The target is an AsnC family transcriptional regulator.

Target sequence: MVRAYVLITATAGKALEVVERLRSSPGVIHADAITGEYDVIAEVEAEDIAGIGRLVVERVQSNGVLKTITCLAVQ

Starting nanobody, numbered sequentially rather than by an antibody scheme: EVQLLESGGGEVQPGGSLRLSCAASGFTFSSDDMSWYRQAPGKQREWVSTIRYDGRTYYAESVKGRFTISRDNAKNTLYLQMSSLRAEDTAVYYCARIRATRSGGTYDFKPVWGQGTLVTVKP

In silico complex, binder last:
């Protein structure tokens, strides 16, 4: 299993909607609205890096999401 | 320029079959994982199936046993054989190439999409 953190820029006013959707998504361990440069952080897992990419495209990059950056968990 | 061009969509009765094709150009097709996604009206885009560069295949639970993904690297073509079609399979089907762009220590997953091909399973 590979874990990653996805930093998300959300459409204005949509951060909580994005969080709620992500919290109910398979492969998403955690999601929170956050302060700072990004609006939402999600922790995700999959079998490999390609699986992280498929999950990000399917579950994260949908309505209300403008940009994503994915950081692999080192440990 | 990367281009993905889907074909083979149409109307079909429940229980019927269709074969979708995706002609790829502008990249080394044989080195990339390729995917099918679908989107029904008013719904989020849904992952359907992936075939890896090494031939391994993966399926969403909703299509397992009914759909078969394949590739022909000599023809730069991705296929989706759909069988036992149901009304809930009605959607626009998209061919996708998902690459990770790495800059420093982070990944940016940027999909390239085709234009889509409509599959309608009549009630």
């Amino acid at each position: 299993m590979v874990r990653a953190y996805v930093l998300i820029t959300a459409t204005a006013g949509k951060a909580l909607e994005v969080v709620e959707r992500l919290r109910s998504s398979p492969g998403v361990i955690h999601a929170d609205a956050i302060t700072g440069e990004y609006d939402v952080i999600a922790e995700v897992e999959a079998e490999d890096i390609a699986g992280i990419g498929r999950l990000v495209v399917e579950r994260v990059q949908s309505n209300g999401v403008l940009k994503t950056i994915t950081c692999l968990a080192v440990q | 320029e990367v281009q993905l061009l889907e074909s083979g969509g149409g109307e079909v009765q429940p229980g019927g079959s269709l074969r979708l094709s995706c002609a790829a150009s502008g990249f080394t097709f044989s080195s990339d994982d390729m995917s099918w996604y679908r989107q029904a009206p008013g719904k989020q885009r849904e992952w359907v199936s992936t075939i890896r560069y090494d031939g391994r295949t993966y399926y969403a639970e909703s299509v397992k046993g009914r759909f078969t993904i394949s590739r022909d690297n000599a023809k730069n073509t991705l296929y989706l054989q759909m069988s036992s079609l149901r009304a809930e399979d009605t959607a626009v089907y998209y061919c996708a190439r998902i690459r990770a762009t790495r800059s420093g220590g982070t990944y940016d997953f940027k999909p390239v999409w085709g234009q889509g091909t409509l599959v309608t399973v009549k009630p």

All structures and binding outcomes here are computed predictions, and none has been tested by experiment.

## Mutant 1

Problem: The starting nanobody is the first template. In its CDR3, Ile98 touches target Val57, while Tyr107 contacts target Ile49 and Leu72 and shares a backbone hydrogen bond with Thr70. Is the Ile98Tyr, Tyr107Asp mutant predicted to bind more tightly?

Solution: No, predicted binding is weaker, with no reliable pose. Crowding at 98 or a charge beside hydrophobic residues at 107 could be responsible.

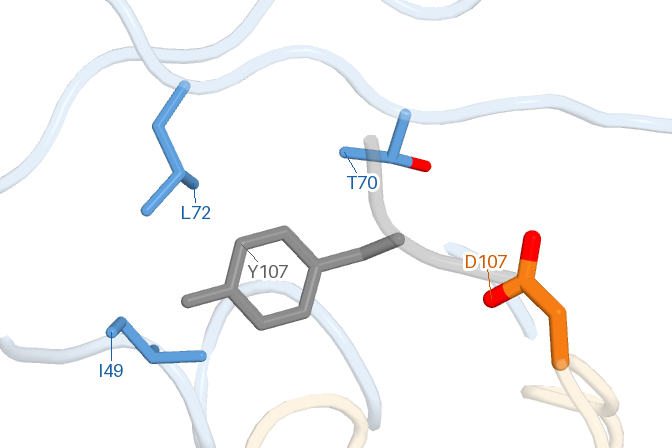
Tyr107Asp on the template's pose, with the old side chain gray, the new one orange, and target Ile49, Thr70 and Leu72 blue. Throughout, dashed lines are the polar contacts of just the one model drawn; only those that persist from model to model count as bonds in the text.

## Mutant 2

Problem: Thr50 in CDR2 rests against target Arg54. Would Thr50Asp strengthen the modelled grip?

Solution: No, predicted binding stays roughly where it was, and the template keeps Thr50. Aspartate holds the contact and adds a salt bridge to Arg54, but the cost of stripping water from the charges may cancel the gain.

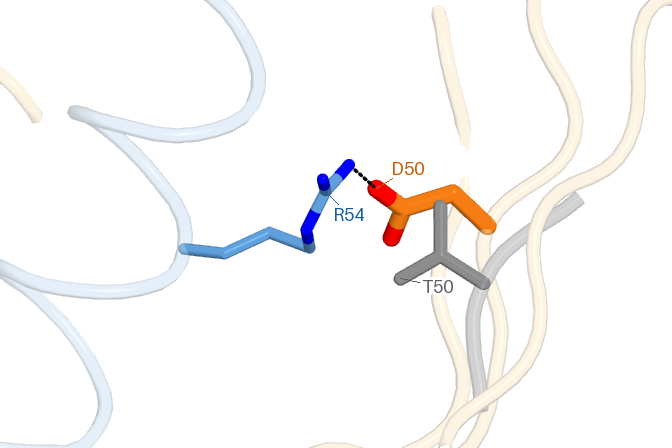
Thr50Asp beside target Arg54.

## Mutant 3

Problem: Asp33 in CDR1 only grazes target Ala50. Is any binding benefit expected from Asp33Val?

Solution: None; it is a predicted liability, and the binder's placement becomes uncertain. So faint a contact does not explain the loss.

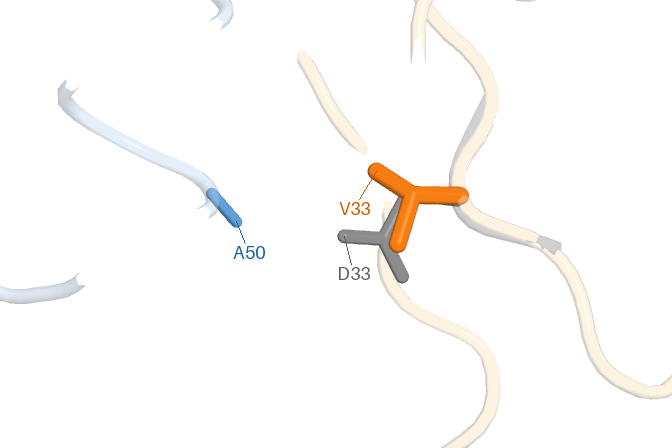
Asp33Val on the template's pose, near target Ala50.

## Mutant 4

Problem: Asp33Ile puts a larger hydrophobic side chain at the same spot by target Ala50. Does this mutant bind more tightly than the template in the model?

Solution: No, computed binding is weaker, without a dependable pose. Both valine and isoleucine remove a negative charge, which suggests that the charge may matter.

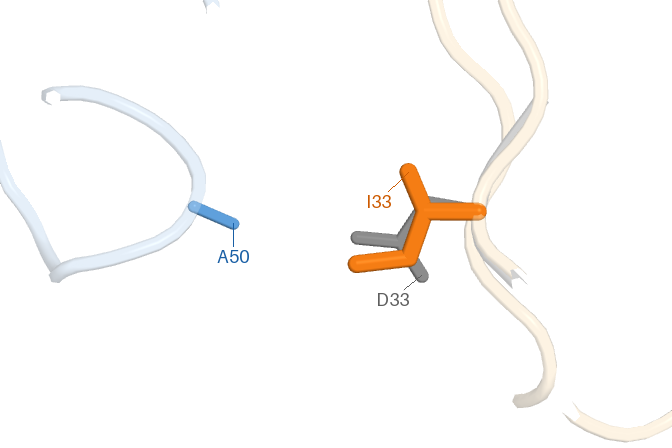
Asp33Ile on the template's pose, next to target Ala50.

## Mutant 5

Problem: Ser35 in CDR1 has no lasting target contact, whereas Tyr107 meets target Ile49, Thr70 and Leu72. Would Ser35Glu with Tyr107Ala strengthen the predicted grip?

Solution: No, the modelled grip weakens, and no clear arrangement emerges. Alanine probably gives up hydrophobic packing, though the added glutamate could also be at fault.

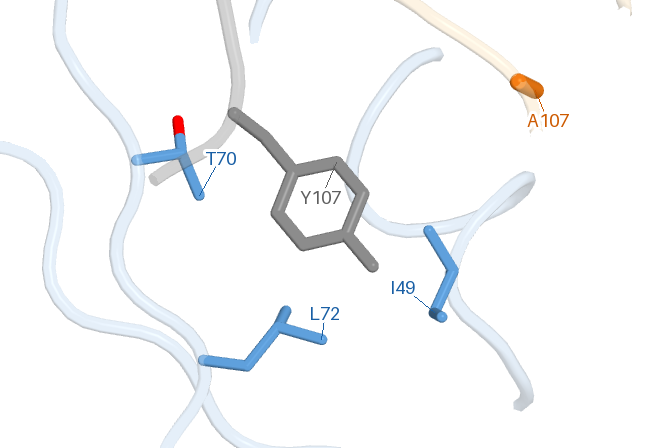
Tyr107Ala on the template's pose, with target Ile49, Thr70 and Leu72.

## Mutant 6

Problem: Ile98Val shortens the side chain touching target Val57, and Tyr107Met swaps the ring against target Ile49 and Leu72 for a flexible chain. Is there any predicted benefit?

Solution: None; computed binding suffers, and the new contacts are uncertain. Hydrophobic character alone seems insufficient, but either replacement could cause the loss.

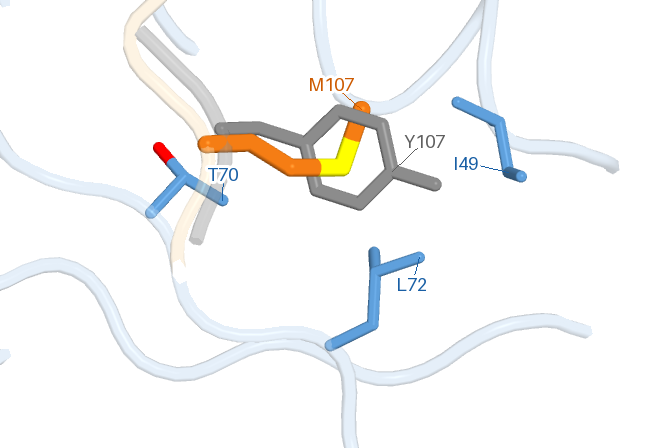
Tyr107Met with target Ile49, Thr70 and Leu72.

## Mutant 7

Problem: Asp33Lys reverses the charge of the CDR1 residue that brushes target Ala50. Is this mutant expected to bind more tightly than the template?

Solution: No, binding is predicted to be weaker, and the binder cannot be placed reliably. Repulsion from nearby target Arg54 is plausible, although the neutral replacements suggest that losing aspartate is costly in itself.

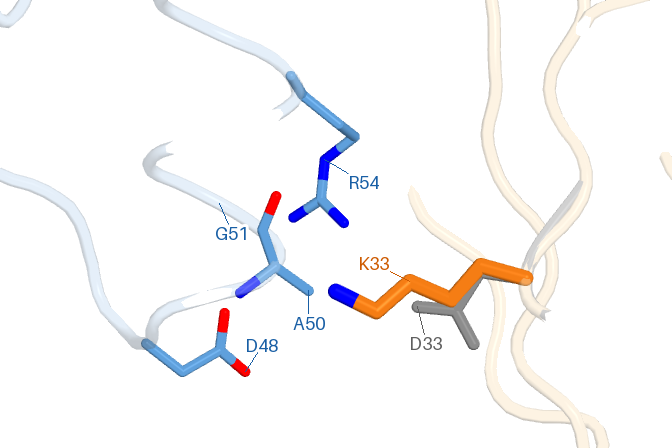
Asp33Lys on the template's pose, with target Asp48, Ala50, Gly51 and Arg54.

## Mutant 8

Problem: Thr106 in CDR3 lies against Ile69 and Cys71 on a target strand. Its neighbor Tyr107 bonds to the backbone of target Thr70 and touches Ile49 and Leu72. Would Thr106Leu with Tyr107Ile strengthen the modelled grip?

Solution: Yes, predicted binding strengthens greatly, and this mutant becomes the template. Leu106 contacts target Ile69 but not Cys71. Ile107 keeps the backbone bond and packs against target Thr70 and Leu72, leaving Ile49, while binder Ile98 gains contact with target Arg54. Branched aliphatic side chains probably fit this largely hydrophobic strand well, though neither replacement can be credited alone.

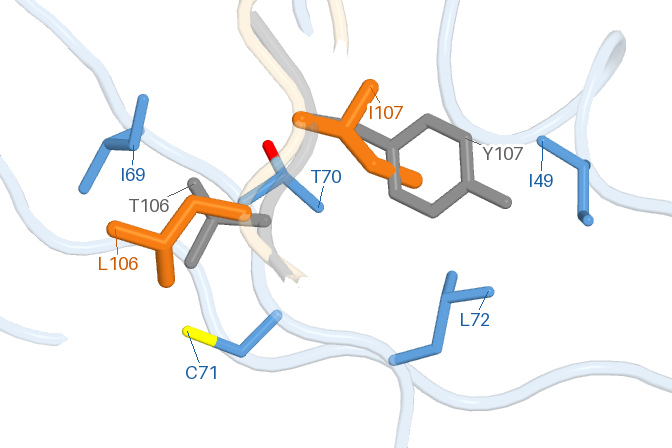
Thr106Leu and Tyr107Ile with target Ile49, Ile69, Thr70, Cys71 and Leu72.

## Mutant 9

Problem: Binder Ile98 now sits against Arg54 and Val57 on the target helix. Is any binding benefit expected from Ile98Gln?

Solution: None; it is a large predicted liability, leaving no trustworthy pose. A polar amide is probably a poor partner for valine and the hydrocarbon stem of arginine.

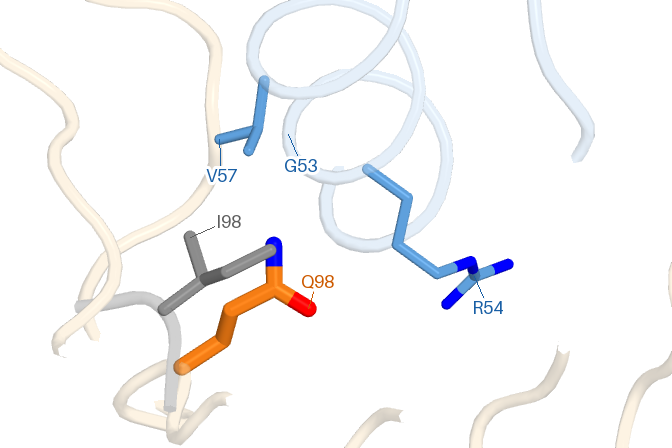
Ile98Gln on the template's pose, with target Gly53, Arg54 and Val57.

## Mutant 10

Problem: Binder Asp33 still just skims target Ala50. Is the Asp33Tyr mutant predicted to bind more tightly than the template?

Solution: No, computed binding is weaker. The ring packs against target Ala50 and Arg54, and binder Arg56 gains a salt bridge to target Glu47. These added contacts do not explain the decline, which may again reflect the missing negative charge.

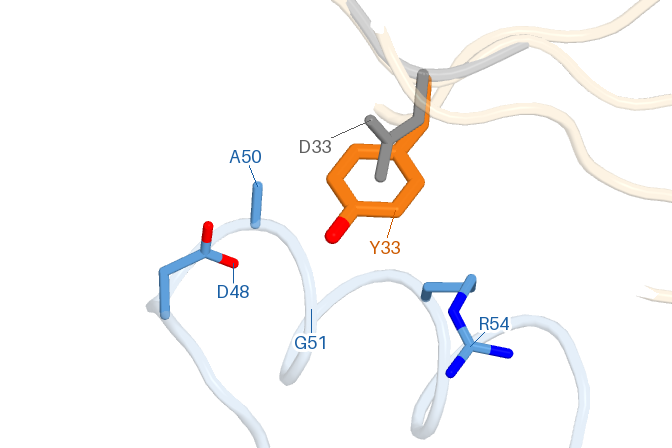
Asp33Tyr with target Asp48, Ala50, Gly51 and Arg54, the template overlaid on the mutant's pose.

## Mutant 11

Problem: Thr50 in CDR2 contacts target Arg54, and Gly105 in CDR3 lightly touches target Thr70. Would Thr50Tyr with Gly105Ser strengthen the predicted grip?

Solution: No, the modelled grip weakens sharply, and the pose is unresolved. Tyrosine may be too bulky here, or the loop may need glycine's flexibility; the pair cannot separate these explanations.

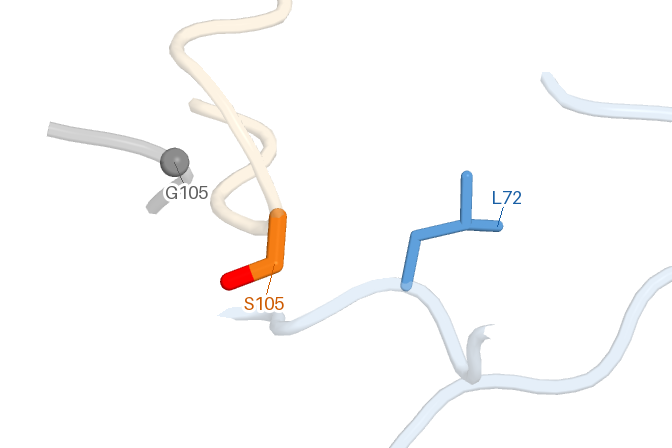
Gly105Ser with target Leu72.

## Mutant 12

Problem: Binder Ile98 meets target Arg54 and Val57, and binder Leu106 meets target Ile69. Is there any computed benefit from Ile98Asp with Leu106Asn?

Solution: None; predicted binding is far weaker, with no credible placement. Both replacements put polar groups at hydrophobic contacts. Given the glutamine result, the change at 98 might suffice, so the effect of Asn106 is unknown.

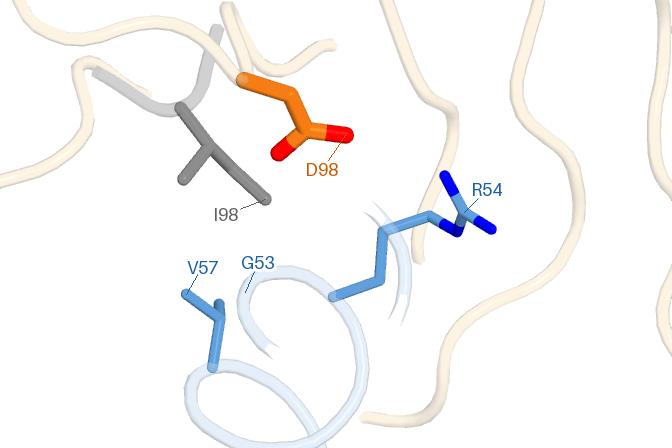
Ile98Asp on the template's pose, with target Gly53, Arg54 and Val57.

## Mutant 13

Problem: Pro111 in CDR3 leans on target Val57. Is the Pro111Leu mutant expected to bind more tightly than the template?

Solution: Yes, it is predicted to bind more tightly, and Leu111 joins Leu106 and Ile107 in the template. Leucine keeps the Val57 contact. Elsewhere, salt bridges form from binder Asp33 to target Arg54 and from binder Arg56 to target Glu47, although binder Arg52 comes near the like charge of Arg54. Leucine may fit Val57 better, or removing proline may let the binder settle differently.

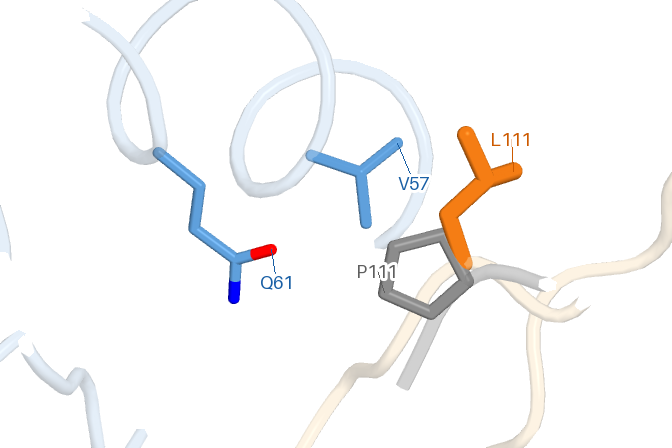
Pro111Leu with target Val57 and Gln61.

## Mutant 14

Problem: Binder Leu106 rests on target Ile69. Would Leu106Phe strengthen the modelled grip?

Solution: No, predicted binding is essentially unchanged, so Leu106 stays. Phenylalanine reaches both target Ile69 and Cys71, and binder Arg52 gains a salt bridge to target Glu47. The site seems to accept a ring without rewarding the extra bulk.

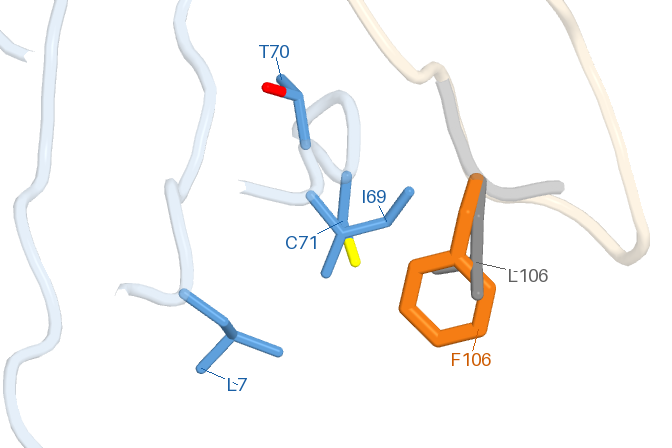
Leu106Phe with target Leu7, Ile69, Thr70 and Cys71.

## Mutant 15

Problem: Binder Ile107 pairs with the backbone of target Thr70 and touches Leu72. Phe109, also in CDR3, nestles among target Ile52, Gly53, Val56 and Thr70, its backbone hydrogen bonded to Gln61. Is any benefit predicted from Ile107Thr with Phe109Val?

Solution: None; the pair is a severe liability in the model, and no firm pose remains. Valine probably cannot span helix and strand as the ring does, while threonine makes 107 more polar. Either could contribute.

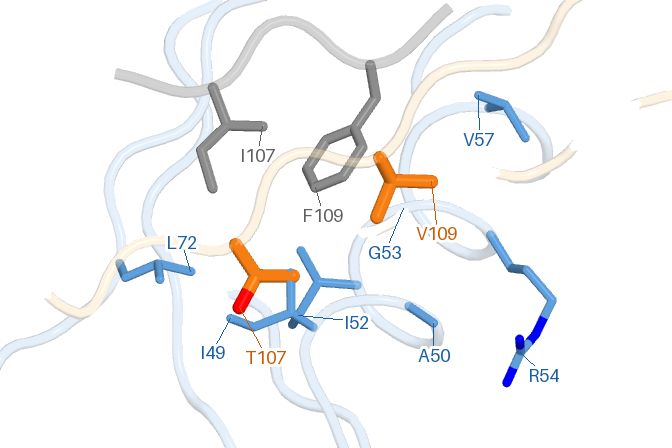
Ile107Thr and Phe109Val on the template's pose, with target Ile49, Ala50, Ile52, Gly53, Arg54, Val57 and Leu72.

## Mutant 16

Problem: Binder Leu111 contacts target Val57. Does the Leu111Ile mutant bind more tightly than the template in the model?

Solution: No, predicted binding is weaker. Isoleucine still touches Val57, so the contacts leave the difference unexplained. Branching next to the backbone may restrict the loop, as proline's ring might.

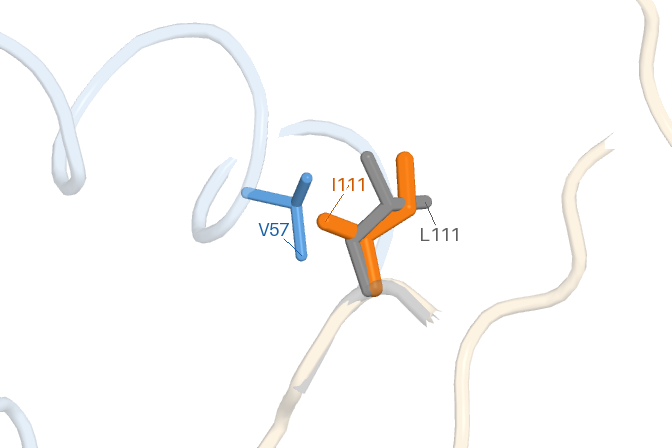
Leu111Ile beside target Val57.

## Mutant 17

Problem: Binder Ile98 now lies across target Gly53, Arg54 and Val57. Would Ile98Glu strengthen the predicted grip?

Solution: No, computed binding is much weaker, and the binder's position is uncertain. Although Arg54 offers an opposite charge, the site probably needs nonpolar packing, consistent with the glutamine and aspartate mutants.

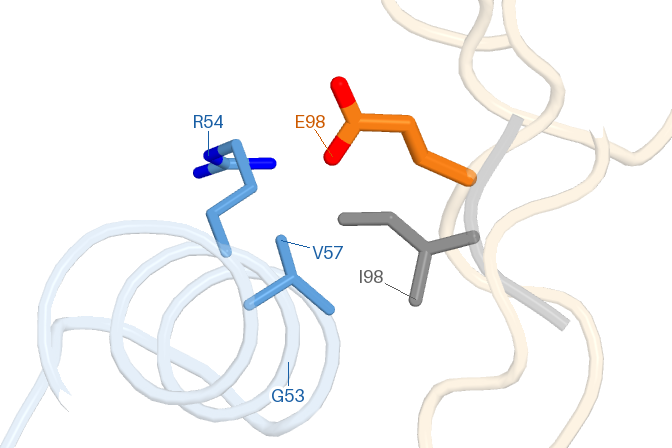
Ile98Glu on the template's pose, with target Gly53, Arg54 and Val57.

## What the predictions favor

The best design carries Thr106Leu, Tyr107Ile and Pro111Leu. It is predicted to bind far better than the start, with moderate confidence in the modelled interface.

Its sequence: EVQLLESGGGEVQPGGSLRLSCAASGFTFSSDDMSWYRQAPGKQREWVSTIRYDGRTYYAESVKGRFTISRDNAKNTLYLQMSSLRAEDTAVYYCARIRATRSGGLIDFKLVWGQGTLVTVKP

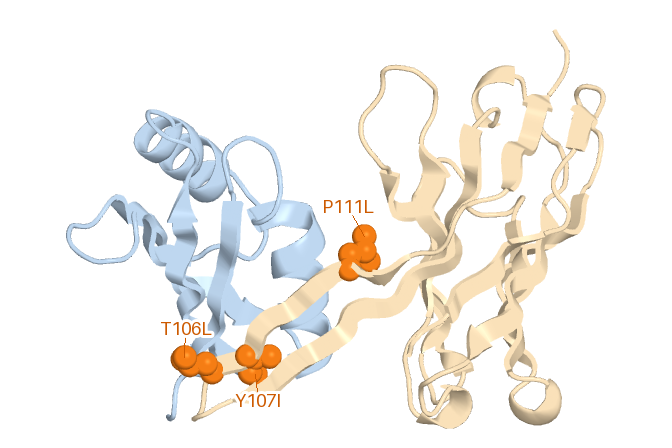
The whole final complex, with the target pale blue, the binder pale orange and side chains that differ from the start as orange spheres.

The predictions favor hydrophobic CDR3 side chains covering the target's helix and adjoining strand. Binder Ile98 and Leu111 meet the helix at Val57, and the ring of Phe109 spans helix and strand, though it is never varied alone. Along the strand, the favored combination is leucine or phenylalanine at binder position 106 with isoleucine at 107, whose backbone pairs with target Thr70.

Around this core, the model places complementary charges: binder Asp33, Arg52 and Arg56 pair with target Arg54, Asp48 and Glu47, respectively. In the unvaried framework, Tyr37 and Trp47 contact target Glu58, and Arg45 bonds to the backbone of target Val57.

The predictions argue against polar or acidic residues at binder position 98, hydrophobic or positive replacements for Asp33, and proline or isoleucine at 111. Paired replacements also caution, less firmly, against a small or charged residue at 107, a smaller one at 109, and added bulk at 50 and 105.